# Nanobody edits at the surface of a helix-turn-helix protein

A proline in a surface loop lay at the center of the site examined here, on a helix-turn-helix domain-containing protein. Around it were two helices and the exposed edge of a short strand. The binder was a nanobody. All structures and changes in binding described below were predicted by computation, and none was measured.

Target sequence: MPAQQKETEHPGLAQVQFLTVAEVATLMRVSKMTVYRLVHSGEMPAVRVGKSFRVPEKAVHAYLENAYYDAG

Starting nanobody: QVQLVESGGGLVQAGGSLRLSCAASGRTSSITGMAWFRQAPGKEREFVAAVFKQGVTLYADSVKGRFTISRDNAKNTVFLQMNSLKPEDTAVYYCAAGTNGRDVTYEDYYHYWGQGTQVTVSS

A model of the two together, with the target as the first chain:
Amino acid sequence: MPAQQKETEHPGLAQVQFLTVAEVATLMRVSKMTVYRLVHSGEMPAVRVGKSFRVPEKAVHAYLENAYYDAG
Amino acid sequence: QVQLVESGGGLVQAGGSLRLSCAASGRTSSITGMAWFRQAPGKEREFVAAVFKQGVTLYADSVKGRFTISRDNAKNTVFLQMNSLKPEDTAVYYCAAGTNGRDVTYEDYYHYWGQGTQVTVSS
Repeated sequence: MPAQQKETEHPGLAQVQFLTVAEVATLMRVSKMTVYRLVHSGEMPAVRVGKSFRVPEKAVHAYLENAYYDAG
Repeated sequence: QVQLVESGGGLVQAGGSLRLSCAASGRTSSITGMAWFRQAPGKEREFVAAVFKQGVTLYADSVKGRFTISRDNAKNTVFLQMNSLKPEDTAVYYCAAGTNGRDVTYEDYYHYWGQGTQVTVSS
């Protein structure tokens, strides 16, 4: 197998709680498509677990806090 | 346009500690995350740890609890504190900086790479 395809262990970090795309969309009150766009653009960090994505909960909260103050 | 310079590698006995540094310069405003990868002889390069501007950190299972990634207030320097080192941690460690992508543990998220610094852990 090519070297680039080996991989990625998804870390079970004690201090990081992950959310699914659906959970993020619900929390932010936006569509799943909006969440996918944020992930693709780099505005929202994510990791792949199988065929799906997980987003650190702290990243969602930090995003919302910045958006609130910018609108403010 | 972004340059990454690693330092802090060296030779250490098993159980010891090292602290790696990575300084970023140039057009750093587009960077959304910084990470360390490593490559042992005869093996593929693998994700070690990352930190993002939201303060979120991620670690590979193999280093969880032993390594700590952190970022300076300057935002352009990242550190990897490596404790309880084992011979299997022997590798060239690369600093990487990314701007976008779908999986932050995968190499194609990271567009800028340092030259690497050797870490050797003797038994």

Residues are numbered sequentially along each chain, without an antibody numbering scheme. In the starting model, the binder's CDR2 loop covered target Pro45 and reached the helix bearing Ala59 and Ala62, while CDR3 ran along target Ala46 to Arg48. Each design was made from the best design so far and compared with it.

## The proline loop and its surroundings

Were the binder to take on Phe52Lys/Tyr106Val, the predicted result would be a loss of binding. Binder Phe52, in CDR2, had rested against target Pro45, whereas Tyr106, in CDR3, had no stable contact. The variant could not be placed reliably on the target. Exchanging a ring for a flexible, charged chain beside the proline may have been costly, but the edits were not separated.

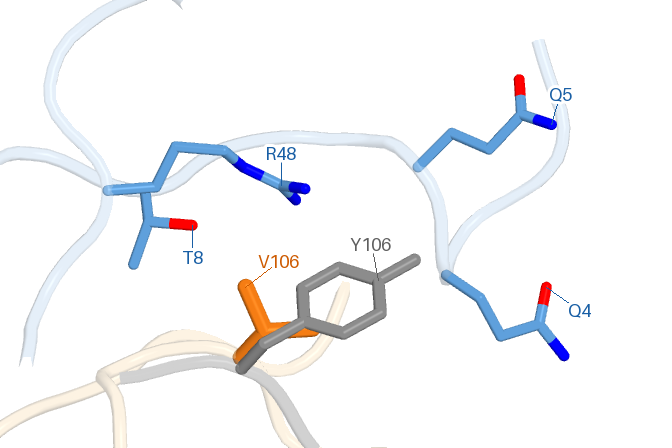
Tyr106Val, overlaid on the earlier pose near target Gln4, Gln5, Thr8 and Arg48, with the old side chain gray, the new one orange and target residues blue. Each close-up shows one of several predicted models, with close polar atoms joined by dashes; the discussion ignores those that don't recur across predictions.

Variant Thr32Tyr/Gly101Asp showed a computed loss in affinity. Binder Thr32, in CDR1, had grazed target Gly42, and Gly101, in CDR3, had lain lightly against target Val39 and His40. No dependable pose emerged. Both edits added bulk close to the target, so crowding was one possible cause.

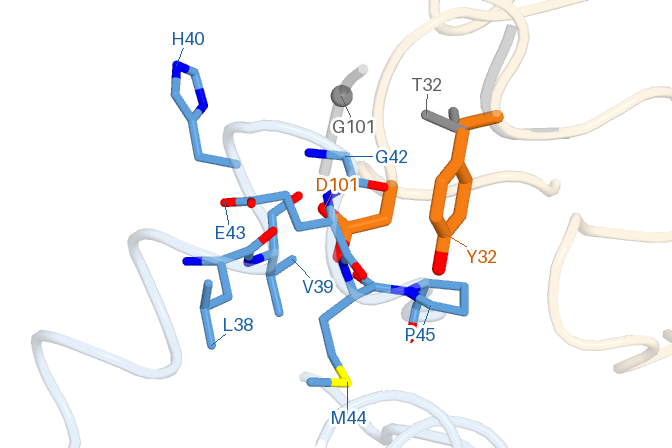
Gly101Asp and Thr32Tyr, overlaid on the earlier pose beside target Val39, His40 and Gly42.

A single change, Val56Thr, was made to the binder, and predicted binding declined. This CDR2 valine had nestled against target Pro56, Lys58 and Ala59, and the variant's placement was uncertain. Threonine has nearly the shape of valine but carries a hydroxyl in place of a methyl, which suggested that this patch preferred a nonpolar partner.

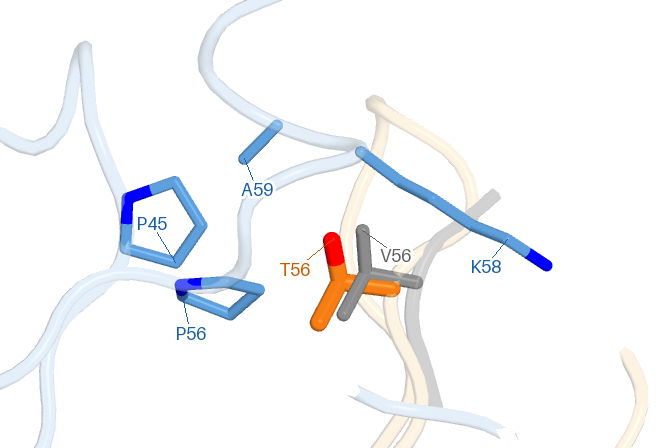
Val56Thr, overlaid on the earlier pose among target Pro45, Pro56, Lys58 and Ala59.

It was through Phe52His/Gln54Leu that the binder was next modified, and its modelled affinity rose sharply. Binder His52 preserved the ring contact with target Pro45 and added a hydrogen bond to the backbone of target Gly42, which a phenylalanine side chain cannot make. Binder Gln54 had bonded to the backbone of target Glu43 and touched Ala62. Leucine gave up that bond and spread across target Ala59, Ala62 and Tyr63, a largely nonpolar helix face.

Elsewhere, binder Lys53 formed a salt bridge with target Glu43, and binder Arg102 met target His40. Neither edit could be credited alone, and both were carried forward.

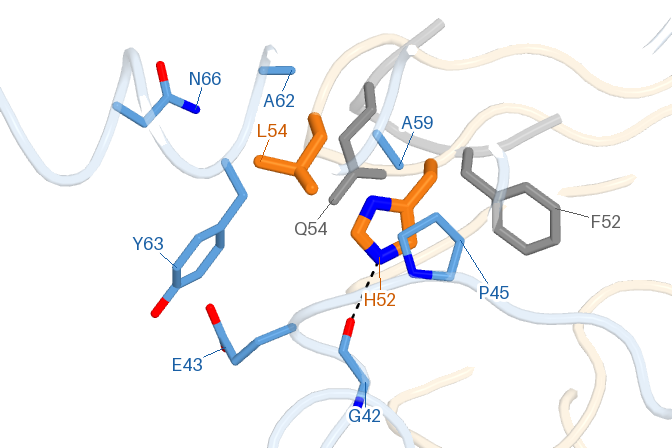
Gln54Leu and Phe52His with target Gly42, Glu43, Pro45, Ala59, Ala62 and Tyr63.

## The strand edge and the flanking helices

Introducing Arg102Phe gave an improvement in predicted binding. Binder Arg102, in CDR3, had touched target His40 and Phe53 while holding its positive charge near target Arg48. Phenylalanine retained the contacts with both rings and carried no charge, so relief of repulsion was a plausible explanation. This became the best design so far.

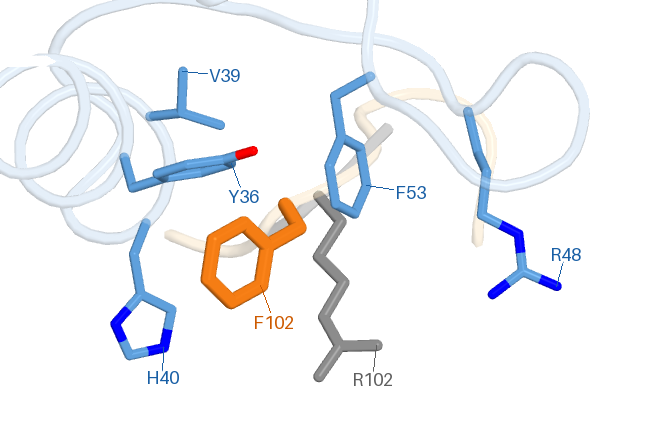
Arg102Phe beside target His40, Arg48 and Phe53.

Variant Leu54Ile/Phe102Val suffered a large loss in computed affinity. Binder Ile54 still met target Ala59 and Ala62 but touched Pro45 in place of Tyr63. Binder Val102 kept target His40 and Phe53 and added Val39, while binder Asn100 lost a hydrogen bond to the backbone of His40. Both new side chains branch close to the main chain and may have fitted less well despite remaining nonpolar, although their effects could not be distinguished.

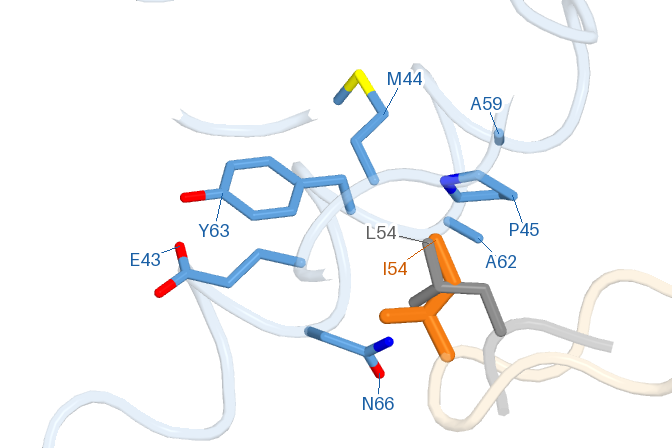
Leu54Ile among target Pro45, Ala59, Ala62 and Tyr63.

The binder was then given Asp103Ala, and the outcome was a steep decline in predicted binding. Binder Asp103 had lain against target Val47 and Arg48 and hydrogen-bonded to the backbone of Arg48. Alanine instead made a main-chain bond with target Ala46.

Other contacts shifted too. Binder Gly101 gained backbone bonds to target Val39 and Ala46, and binder Tyr106 met Arg48, but binder Asn100 lost target His40 and Ser41, and Leu54 lost target Ala59. The new contacts evidently did not compensate, suggesting that the aspartate held CDR3 in position along the strand.

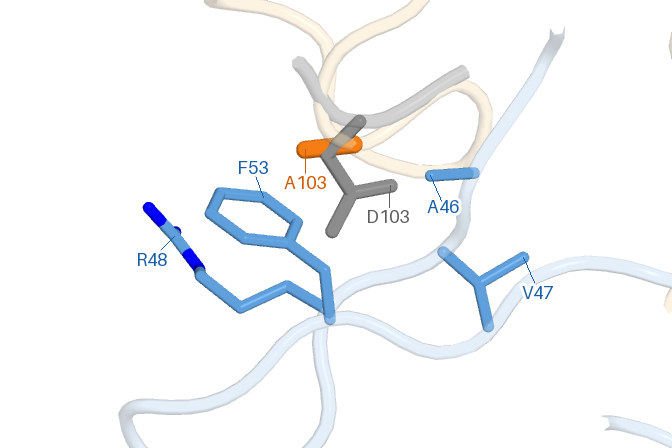
Asp103Ala beside target Ala46, Val47 and Arg48.

## The margins of CDR2

With Lys53Phe, the binder's expected affinity fell sharply. Binder Lys53 had both leaned against target Glu43 and formed a salt bridge with it, and the variant could not be positioned with confidence. A phenyl ring offers nothing to pair with a carboxylate, so the lost charge pair was a likely contributor.

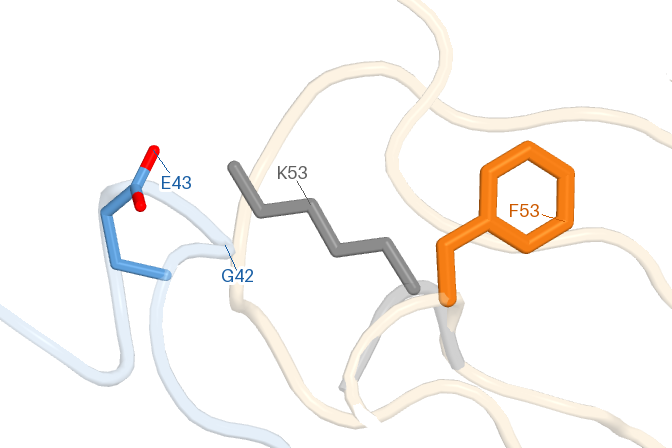
Lys53Phe, overlaid on the earlier pose near target Gly42 and Glu43.

Were the binder to adopt Leu58Ile/Tyr109Ser, the modelled result would be a large loss of binding. Binder Leu58, in CDR2, had touched target Phe18, whereas isoleucine met target Val47 and Pro56. In CDR3, Ser109 lost the faint contact that tyrosine had made with target Gly42. Binder Thr105 gained target Val47, but Leu54 left target Ala59 and Asn100 lost its bond to target His40. These scattered changes suggested a shifted fit, which could not be assigned to either edit.

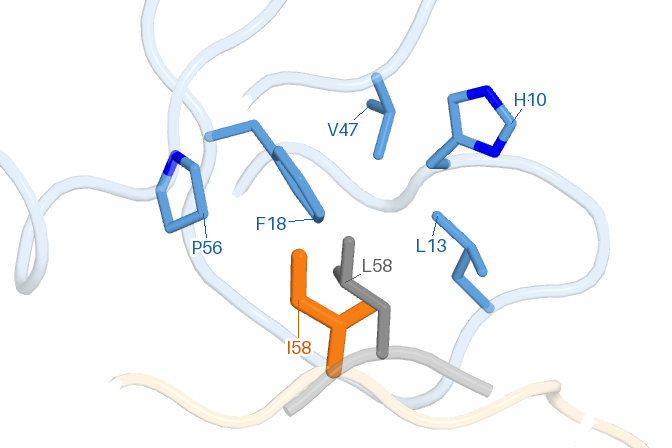
Leu58Ile with target Phe18, Val47 and Pro56.

## CDR3 at the His40 helix and contacts around Pro45

Variant Thr99Ser/Asn100Ala showed a loss in predicted affinity. Binder Ser99, like the threonine before it, only brushed target Ser41 and Gly42. Ala100 still touched target Ser41 but lacked the amide that had bonded to the backbone of His40. That missing bond may have mattered in this design, and a new contact between binder Asp61 and target Gly12 did not offset the loss.

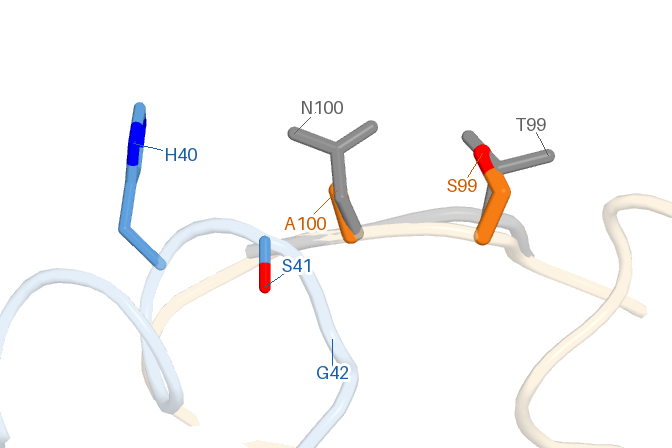
Asn100Ala and Thr99Ser beside target His40, Ser41 and Gly42.

The next change was Gly101Pro/Phe102Leu, and computed binding declined. Binder Gly101 had shared a main-chain hydrogen bond with target His40. Proline, which lacks a backbone NH and restricts the chain, kept no lasting contact. Binder Leu102 retained target His40 and Phe53 and added Val39. Binder Tyr109 gained a contact and a hydrogen bond with target Arg48, while Leu54 lost target Ala59 and Asn100 lost target Ser41. The missing backbone bond was a reasonable suspect, but the proline was not tested alone.

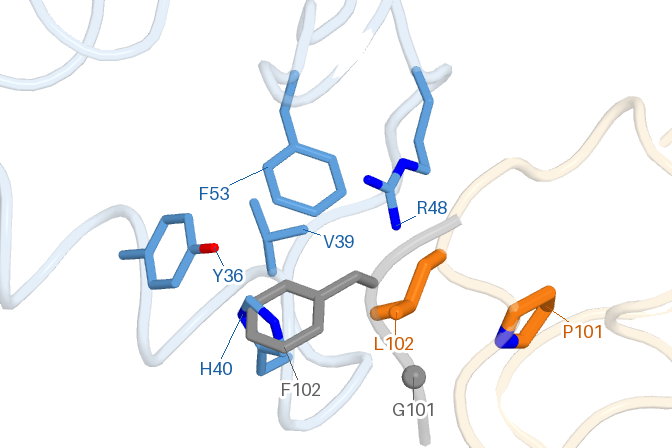
Phe102Leu and Gly101Pro near target Val39, His40, Arg48 and Phe53.

Through Asn100Asp/Val104Asp the binder was modified again, and its predicted affinity dropped steeply. Binder Asn100 had engaged target His40 and Ser41, while Val104 had covered target Pro45 and paired its backbone with that of Ala46. No trustworthy pose was found. Placing a carboxylate against the proline may have been unfavorable, though the accompanying edit also removed a hydrogen-bond donor.

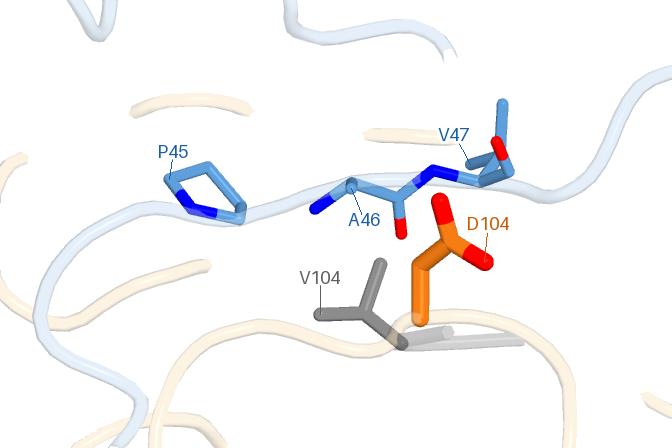
Val104Asp, overlaid on the earlier pose at target Pro45, Ala46 and Val47.

Taking on Val56Lys/Asn100Asp likewise left the binder with a large loss of predicted binding. Its placement was again unresolved. Besides altering the side chain that bonded to target His40, the edits put a long, positive residue where binder Val56 had met target Pro56, Lys58 and Ala59. A poor fit there would agree with the threonine result, but either edit could have contributed.

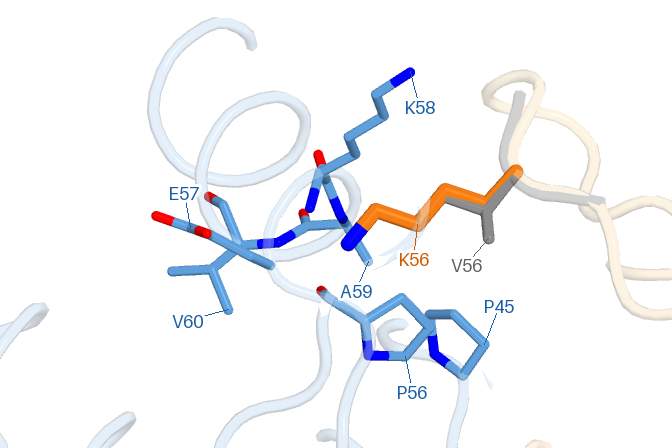
Val56Lys, overlaid on the earlier pose among target Pro45, Pro56, Lys58 and Ala59.

Variant Phe102Gly/Tyr106Ser showed a gain in computed affinity. Binder Gly102 gave up the ring contacts with target His40 and Phe53 and formed a main-chain hydrogen bond with target Val39. Ser106 lost the marginal contact that tyrosine had made with target Arg48, and binder Asn100 lost its bond to His40 and its close contact with Ser41. Glycine's flexibility may have let the loop settle against the end of the helix, although its share of the gain was not isolated. Both edits were retained.

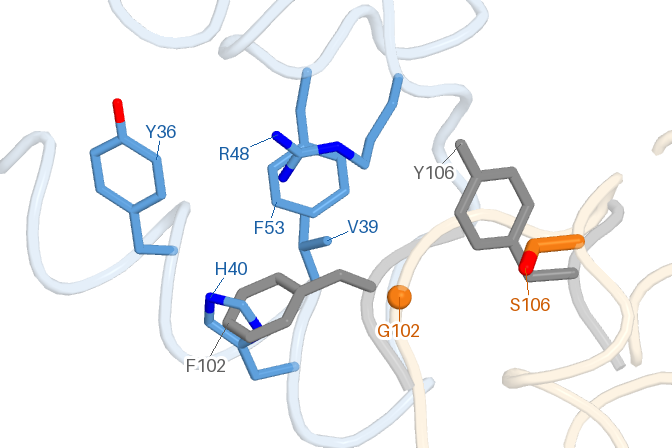
Phe102Gly and Tyr106Ser near target Val39, His40, Arg48 and Phe53.

The change Gly102Asp was made next, and predicted binding declined severely. Binder Gly102 had bonded to the backbone of target Val39, and the variant had no reliable pose. An acid might seem suited to nearby target Arg48, yet it may have disturbed the loop's shape or paid too much to shed water beside target Val39 and Phe53.

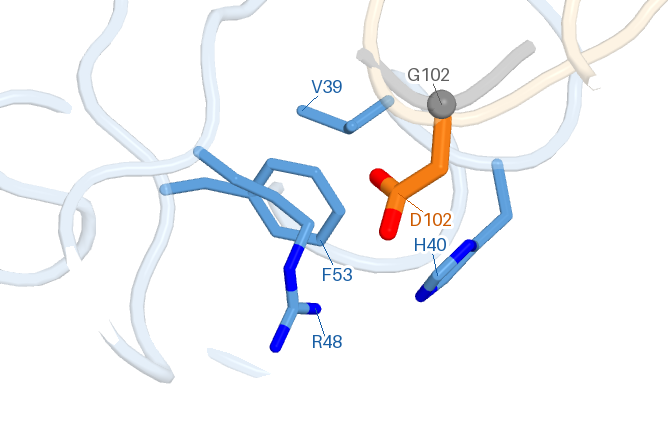
Gly102Asp, overlaid on the earlier pose near target Val39, His40, Arg48 and Phe53.

When the binder was modified through Asn100Asp alone, its modelled affinity held about steady. In this design, asparagine and aspartate both merely skimmed target His40, Ser41 and Gly42, leaving little to disrupt. The result did not establish that aspartate had been harmless earlier, when binder Asn100 still made a hydrogen bond. The edit was not carried forward.

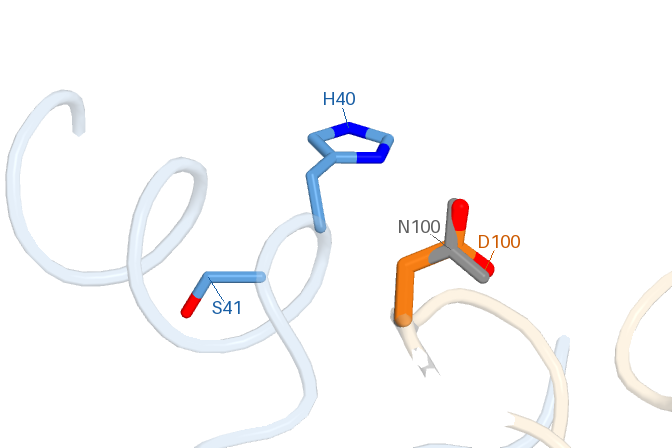
Asn100Asp beside target His40 and Ser41.

## The interface as a whole

The best design overall carried Phe52His/Gln54Leu/Arg102Gly/Tyr106Ser relative to the start. It was predicted to bind far better, and its interface was modelled with confidence.

Final nanobody: QVQLVESGGGLVQAGGSLRLSCAASGRTSSITGMAWFRQAPGKEREFVAAVHKLGVTLYADSVKGRFTISRDNAKNTVFLQMNSLKPEDTAVYYCAAGTNGGDVTSEDYYHYWGQGTQVTVSS

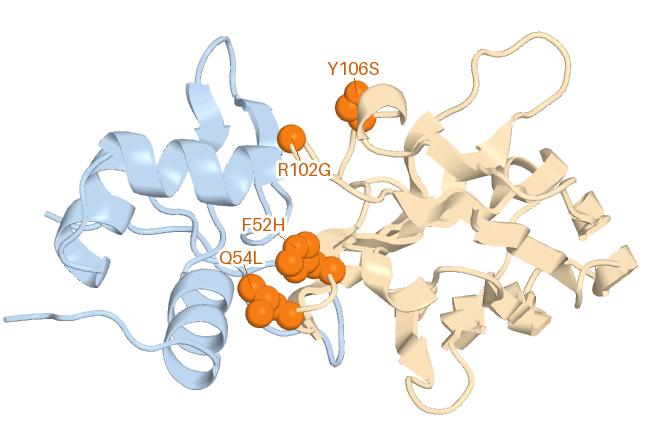
The whole final complex, with the target pale blue, the binder pale orange and side chains that differ from the start as orange spheres.

The predictions favored a binder that surrounded target Pro45 with His52, Val56 and Val104, the histidine also bonding to the backbone of target Gly42. In CDR2 they favored a positive Lys53 opposite target Glu43, a nonpolar Leu54 against target Ala62 and Tyr63, and Leu58 against target Phe18.

In CDR3 they favored hydrogen bonds to the target's main chain: binder Gly101 to His40, Gly102 to Val39, the Asp103 side chain to Arg48, and the Val104 backbone to Ala46. Binder position 100 tolerated asparagine or aspartate once its contacts had loosened.

The clearest things to avoid, each indicated by a single edit, were a hydroxyl at binder position 56, phenylalanine in place of Lys53, alanine in place of Asp103, and arginine or aspartate at position 102. Paired edits argued more tentatively against charges facing target Pro45, isoleucine at binder positions 54 and 58, and replacement of binder Gly101.